Engineer: The target is a tRNA ligase phosphodiesterase domain-containing protein: MQPSTSKGILWGVIQSPLTIPKRYPYGTPHHITLQFGVEREDWKHLEGVEFQASTLYEAWNSKIQAMTVRIPPSIPCQIKTPHISISWRDGVKPYESNLMLASEFDSQIIVSAYKFKIEFLEWIA

The starting nanobody, numbered sequentially, is: DVQLVESGGGLVQPGGSLRLSCAASESIIGTNDMAWYRQGPGEQRELVAVILIDGRLIYADSVKGRFTISRDNAKNMVYLLMSNLRPEDTAVYYCNRLDGGPWGQGTQVTVSS

Predicted starting complex, target first:
């Protein structure tokens, strides 16, 4: 019959310790979003693939802190500025990193690299 | 494929200045985040300065206040103005897109006491 409908996020889940100091009290650095709102069947072949991403710059504003990364060209990513959310203030959501990165932020270059494993997060209806 | 040609390197005394230039074979400078990298003897290539599409500038701590990245979209050029140079700035300097790509030959900067 028809395959299951679109329901989720393809992401790289961090496999190595994050060494960048947190600026805010909340935050559990977890992943880089690669594909948002996609069909699992179209991306299933990437599940379990491991990759390394090197850091480019840390970015932060008054509410949230993120680290932008370079995704290897072999890893498909629809996100204009791939990043991992690091920490945030109370009541802030980690997706607000996307808003910050499209707006004003303070920044600095940090030289590091982290390992990731591709997983798929299915949305629950 | 994009080809990048770095130039402007040379031998300079500590405290001196150099201006590096980067020419791209394709019209990519105004439509990409661009960066300068450097690689010292026996070291890995490291990110030094970034110019984002929207014009924001980002620097490594080791060069803040001494280096200035800029670009000229009409000439398809990126520049790195280096001042108050130190021996530890000795390296081959490369430009590229921030997300990487084929590397040019680079340009050697040597700061000799």
């Amino acid at each position: 019959m028809q395959p299951s409908t679109s329901k989720g996020i393809l992401w790289g889940v961090i496999q190595s310790p994050l060494t960048i100091p947190k600026r805010y009290p909340y935050g559990t650095p977890h992943h880089i979003t690669l594909q948002f709102g996609v069909e699992r069947e179209d991306w299933k072949h990437l599940e379990g693939v491991e990759f390394q991403a090197s850091t480019l710059y840390e970015a932060w504003n008054s509410k949230i802190q993120a680290m932008t990364v370079r995704i290897p060209p072999s890893i498909p990513c629809q996100i204009k500025t791939p990043h991992i959310s690091i920490s945030w203030r109370d009541g802030v959501k980690p997706y607000e990193s996307n808003l910050m990165l499209a707006s004003e932020f303070d920044s600095q270059i940090i030289v590091s690299a982290y390992k990731f494993k591709i997983e798929f997060l299915e949305w629950i209806a | 494929d994009v080809q990048l040609v770095e130039s402007g390197g040379g031998l300079v005394q500590p405290g001196g200045s150099l201006r590096l230039s980067c020419a791209a074979s394709e019209s990519i400078i105004g439509t990409n985040d661009m960066a300068w990298y450097r690689q010292g003897p026996g070291e890995q290539r490291e990110l030094v300065a970034v110019i984002l599409i929207d014009g924001r500038l980002i620097y490594a701590d080791s060069v803040k206040g001494r280096f200035t990245i800029s670009r000229d979209n009409a000439k398809n050029m990126v520049y790195l103005l280096m001042s108050n140079l130190r021996p530890e700035d000795t390296a081959v300097y490369y430009c590229n897109r921030l997300d990487g790509g084929p590397w040019g030959q680079g340009t050697q900067v040597t700061v000799s006491s």

Analyst: All structures and outcomes here are computed by a structural model and remain unverified by measurement.

Engineer: The first mutant is L52M. In the binder's CDR2, L52 rests against target Y57. Is the predicted effect on affinity positive, negative or null?

Analyst: Negative. The model cannot place the mutant reliably. Flexible methionine may fit that aromatic surface less well than branched leucine.

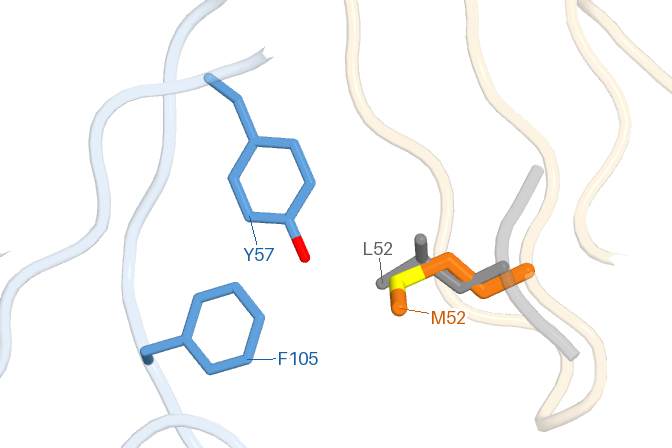
L52M near target Y57 and F105, with the old side chain gray, the new one orange and target residues blue. Dashes in these pictures mark polar contacts in a single prediction; the text counts only contacts that most of the models share.

Engineer: In CDR3, D99's backbone hydrogen-bonds to target R70, which G100 only grazes. Is D99P with G100N an improvement or a regression?

Analyst: A large predicted improvement, making this the best design so far. P99 keeps the bond and adds contact with target P82. N100 lies against R70 and hydrogen-bonds to target I71's backbone. Binder N96 and G101 also gain bonds to R70, and binder I58 reaches target I109. Proline and the loss of glycine may stiffen the loop usefully, though neither substitution is isolated.

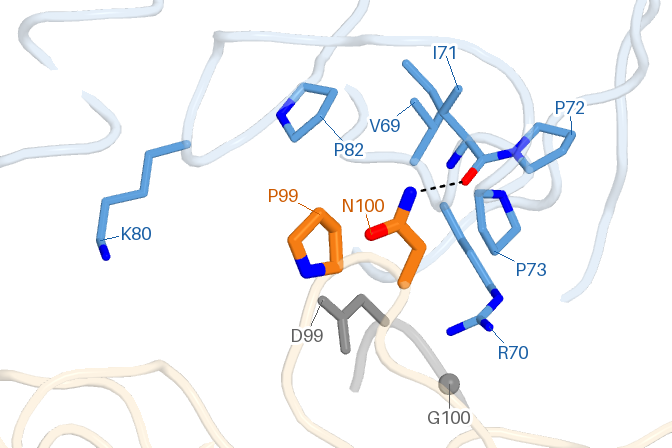
D99P and G100N near target R70, I71 and P82.

Engineer: CDR2's R56 bonds to target S103's backbone and leans on target F105; P99 meets R70 and P82. Does R56Y with P99I at least match the best design so far?

Analyst: No, it is predicted to fall far short, with no dependable pose. Losing arginine's charge or proline's rigidity could be responsible.

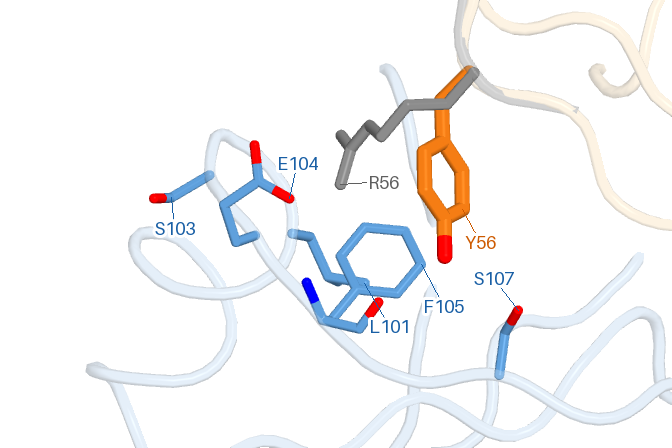
R56Y laid onto the earlier pose, near target S103 and F105.

Engineer: G101 bonds to target R70 through its backbone. Should G101N go into affinity maturation?

Analyst: No, it is expected to undermine binding. That bond survives, but binder N96 and P99 lose theirs to R70. New contacts, from P99 to target K80 and N100 to target R70 and P73, apparently don't compensate. Glycine may allow a more suitable loop shape.

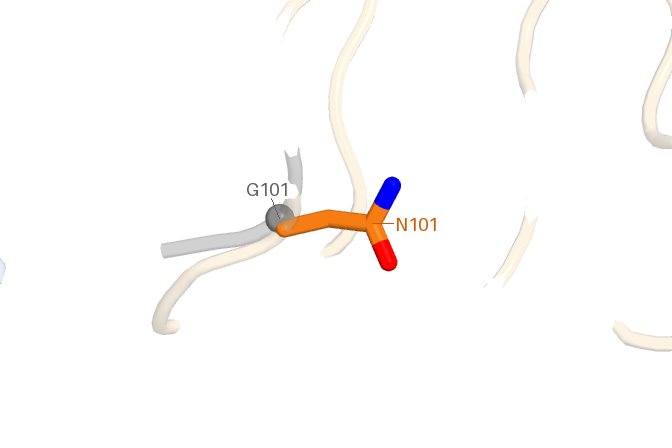
G101N, with no target residue close enough to draw.

Engineer: R56 meets target S103 and F105, while CDR2's Y59 brushes target I109. Which binds more tightly, R56N with Y59W or the best design so far?

Analyst: The best design so far, by a wide predicted margin. W59 still only brushes I109, and N56 makes no lasting contact, probably because asparagine is too short.

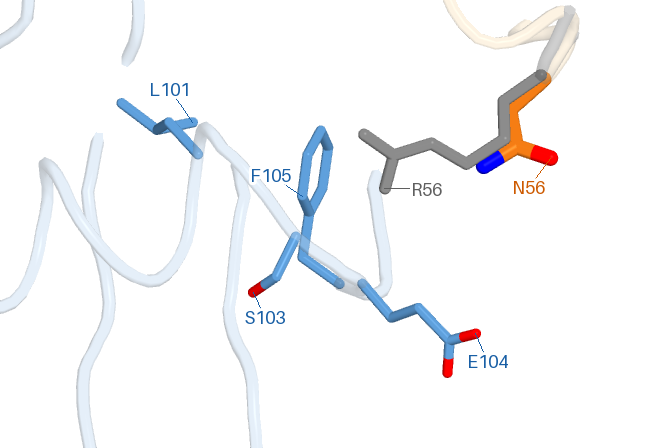
R56N near target S103 and F105.

Engineer: CDR2's I58 nestles against target Y57, S107 and I109, with Y59 at the fringe. Would I58T with Y59V be an upgrade?

Analyst: No, a large predicted downgrade. T58 hydrogen-bonds to S107 and touches target Q108 and I109, but leaves Y57. Binder V50 now reaches Y57 and I109, while V59 stays peripheral. A hydrogen bond may be poor payment for isoleucine's hydrophobic coverage, though Y59V could contribute.

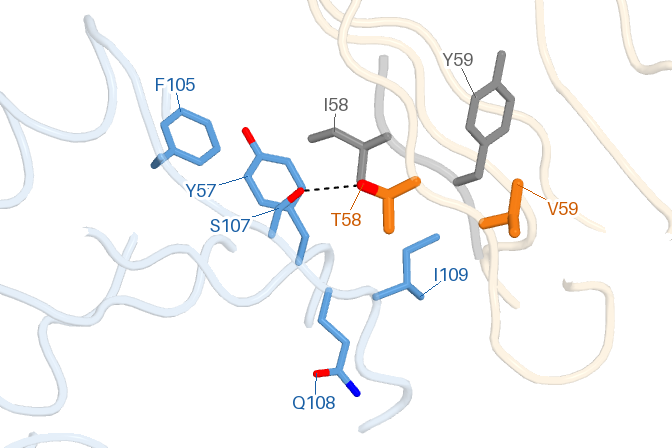
I58T and Y59V near target Y57, S107, Q108 and I109.

Engineer: CDR2's I53 skims target K80, as Y59 does I109. What effect does I53Y with Y59W have on affinity?

Analyst: A negative one, in the model. Y53 skims target A102 instead, and W59 remains marginal. CDR1's T31 gains a backbone bond to K80, but N100 loses its hold on target R70 and I71. The added bulk may shift the binder at CDR3's expense.

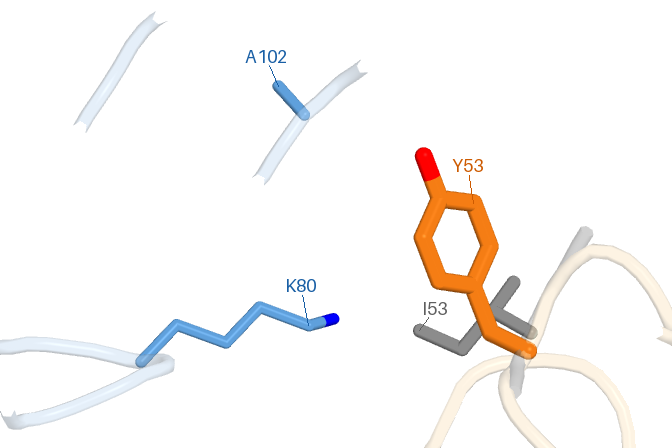
I53Y near target K80 and A102.

Engineer: R56I replaces the binder's link to S103 and F105, and N96E changes a hydrogen-bond partner of target R70. Together, improvement or regression?

Analyst: A large predicted regression, without a trustworthy pose. Isoleucine cannot donate a side-chain hydrogen bond. Glutamate might complement R70, but its own effect can't be separated here.

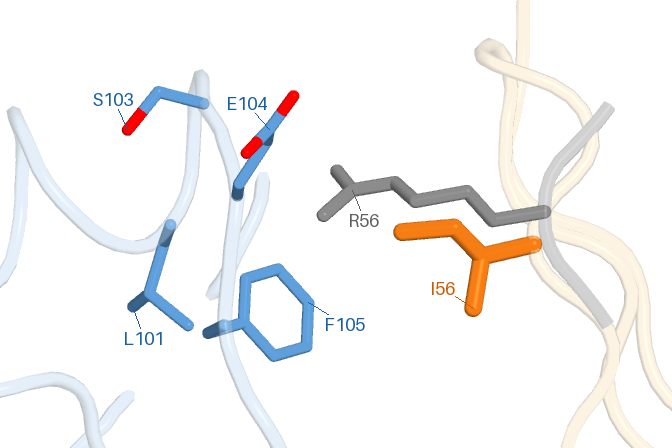
R56I near target S103 and F105.

Engineer: Again starting from R56 on S103 and F105, and Y59 beside I109, does R56W with Y59M hold level with the best design so far?

Analyst: No, it is predicted to be far weaker, and its placement is uncertain. An aromatic ring might seem suited to F105, but this pair gives no support to that idea.

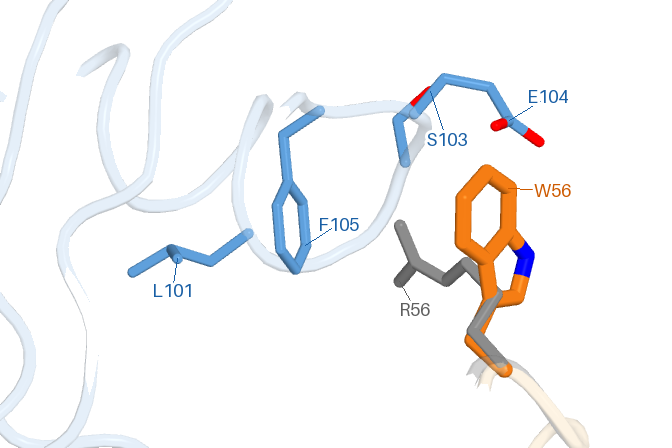
R56W laid onto the earlier pose, near target S103 and F105.

Engineer: L52 now only grazes target Y57 and F105. Does L52W belong in the maturation round?

Analyst: No, the model suggests it badly undermines binding and finds no reliable pose. As with methionine, the space may favor leucine's compact shape, however light the contact.

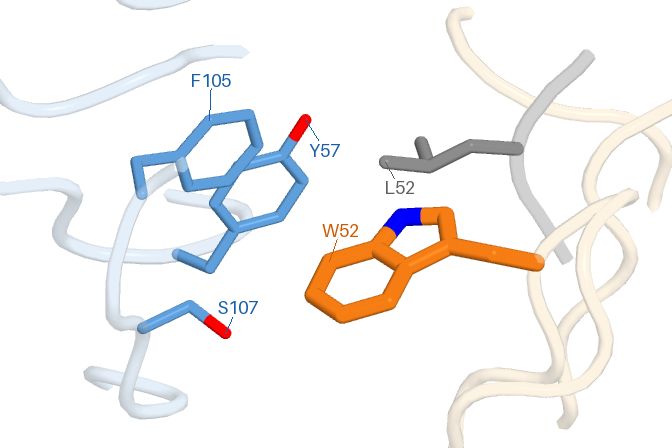
L52W near target Y57, F105 and S107.

Engineer: R56 holds target S103 and F105, and I58 covers Y57, S107 and I109. Which binds tighter, R56M with I58N or the best design so far?

Analyst: The latter is predicted to, by far, and the mutant has no settled pose. Methionine offers length without charge, and asparagine puts a polar group on a largely hydrophobic patch. Either could hurt.

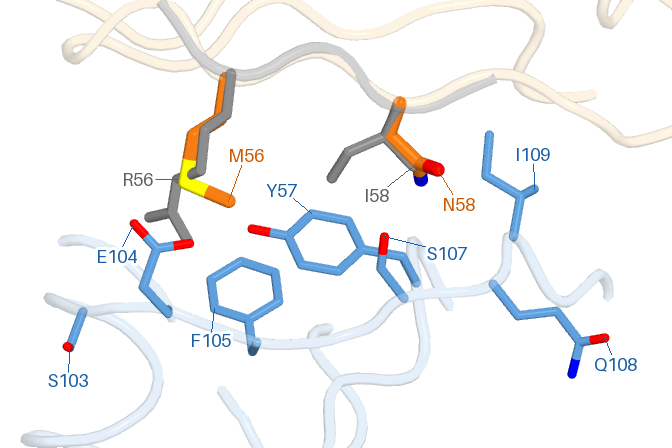
R56M and I58N laid onto the earlier pose, near target Y57, F105, S107 and I109.

Engineer: Suppose R56, on S103 and F105, and Y59, near I109, become R56N and Y59F. An upgrade?

Analyst: No, a steep predicted downgrade. N56 again has no stable contact, and F59 hardly reaches I109. Two similar results with different partners cast suspicion on R56N without isolating it.

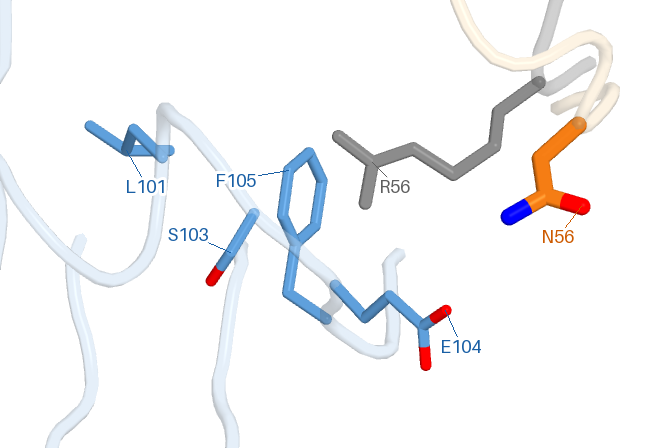
R56N near target L101, S103, E104 and F105.

Engineer: Take R56K alone, at that same contact with S103 and F105. Is the effect positive, negative or null?

Analyst: Positive, by prediction, so this becomes the best design so far. K56 still lies against F105 and now bonds to its backbone instead of S103's. Lysine keeps a long, positively charged side chain, and its slightly shorter reach may suit this spot better.

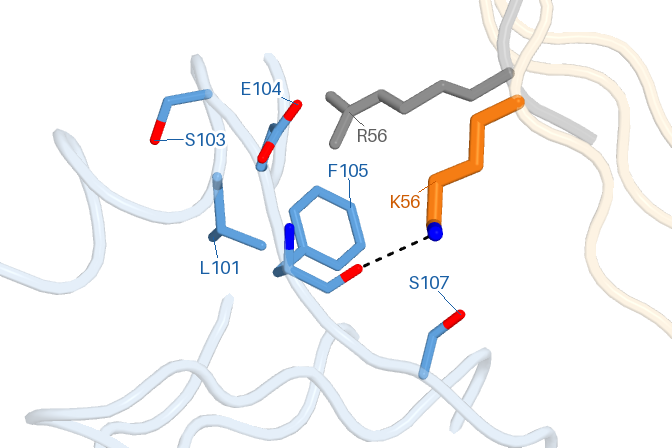
R56K near target S103 and F105.

Engineer: K56 now grips target F105, while CDR3's L98 lightly touches target L56. Is K56D with L98S an improvement or a regression?

Analyst: A severe predicted regression, with no credible pose. Aspartate reverses the charge and cannot donate to a backbone carbonyl, while serine removes hydrophobic surface. Both may matter.

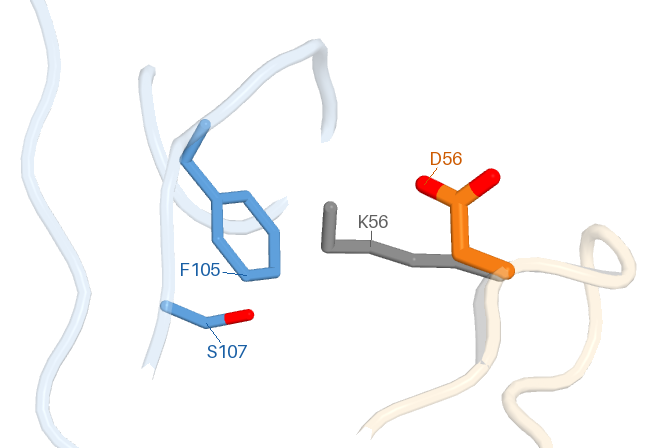
K56D laid onto the earlier pose, near target F105 and S107.

Engineer: L52 now sits against target Y57 and F105, and L98 still grazes target L56. Is L52E with L98I at least as good as the best design so far?

Analyst: No, it falls far short in the prediction, and its pose is unresolved. A negative charge against aromatic rings is the likelier problem, though L98I is never seen alone.

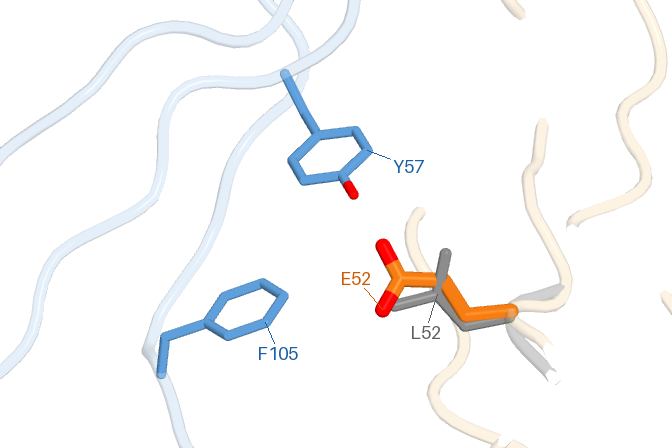
L52E laid onto the earlier pose, near target Y57 and F105.

Engineer: N100 rests on target R70 and bonds to I71's backbone. Should N100M go forward?

Analyst: No, it is expected to weaken binding. M100 touches I71 and binder L98 settles against target L56, but the hydrogen bond and R70 contact disappear. A small polar residue seems to suit this position better.

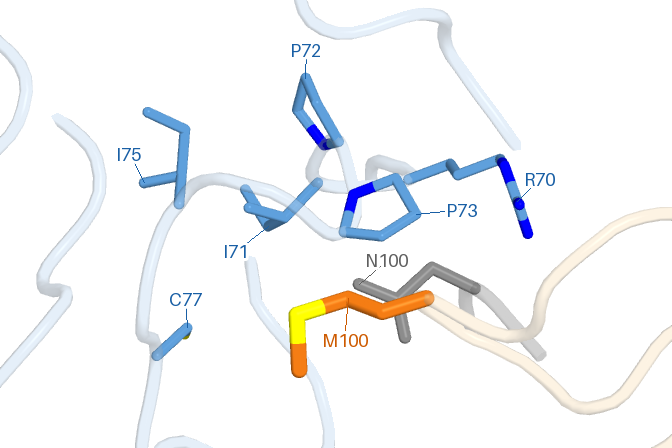
N100M near target R70, I71, P72 and P73.

Engineer: Y59 skirts target I109, and P99 meets target R70 and P82. Which binds more tightly, Y59F with P99K or the best design so far?

Analyst: The best design so far, with a large predicted lead. F59 gains a backbone bond with I109 and L98 contacts target L56, but K99 scarcely touches R70. Binder N96, N100 and G101 all lose their hydrogen bonds to R70 or I71. Lysine may loosen the loop and repel the arginine.

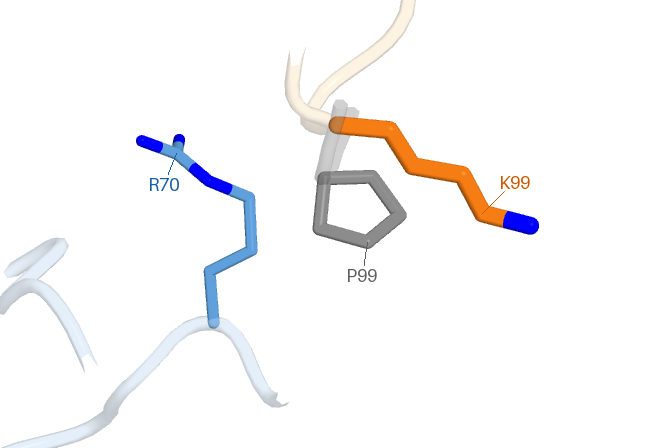
P99K near target R70, with the old binder laid onto the new pose.

Engineer: The binder's L57, in CDR2, has no lasting target contact, and N96 hydrogen-bonds to target R70. Would L57A with N96D be an upgrade?

Analyst: Yes, a predicted upgrade, and now the best design so far. A57 stays out of contact, while D96 forms a salt bridge with R70. P99 trades its R70 bond for a backbone bond with target I71. N100 gives up R70 and its hydrogen bond to rest against I71, and L98 meets target L56. Charge pairing plausibly explains the gain, but L57A may help indirectly.

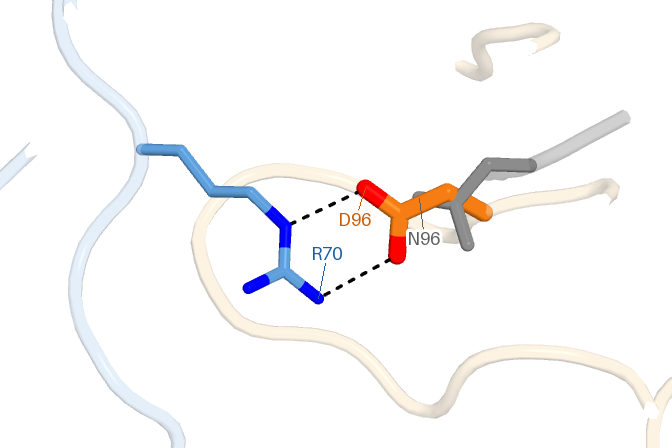
N96D near target R70.

Engineer: With N100 now resting on target I71, what effect does N100Y have on affinity?

Analyst: A negative one, as modelled. Y100 only skims target R70, I71, P72, P73 and C77. Like methionine, it may be too large to settle there.

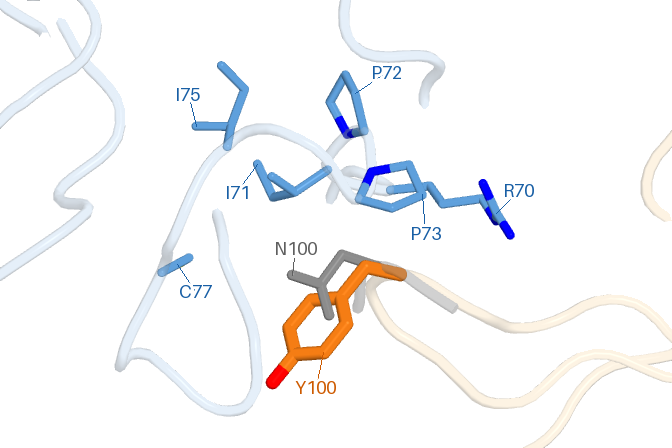
N100Y near target R70, I71, P72, P73 and C77.

Engineer: Which design is best overall?

Analyst: The one carrying R56K, L57A, N96D, D99P and G100N, predicted to bind far better than the start, with a confidently modelled interface: DVQLVESGGGLVQPGGSLRLSCAASESIIGTNDMAWYRQGPGEQRELVAVILIDGKAIYADSVKGRFTISRDNAKNMVYLLMSNLRPEDTAVYYCDRLPNGPWGQGTQVTVSS

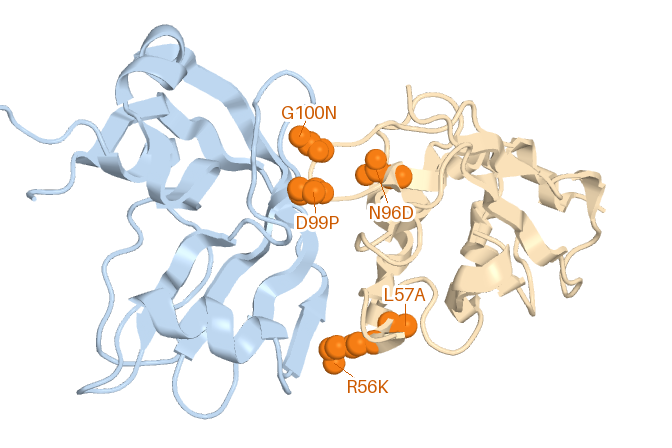
The final complex, with the target pale blue, the binder pale orange and the changed side chains as orange spheres.

Engineer: What does this target want from a binder?

Analyst: The predictions favor branched hydrophobic residues over target L56, Y57, F105 and I109, supplied by binder L47, L52, I58 and L98. They favor a long, positive side chain at binder 56, with lysine ahead of arginine beside F105.

Around target R70 and I71, the favored CDR3 has aspartate at 96 for the salt bridge, proline at 99, asparagine at 100 and glycine at 101. Framework W103 also rests on R70, and binder T31's backbone bonds to target K80.

They disfavor methionine or tryptophan at 52, bulk at 100 and asparagine at 101. Polar residues at 52 or 58, uncharged or acidic ones at 56, and replacing P99 also look risky, although that evidence comes only from paired substitutions.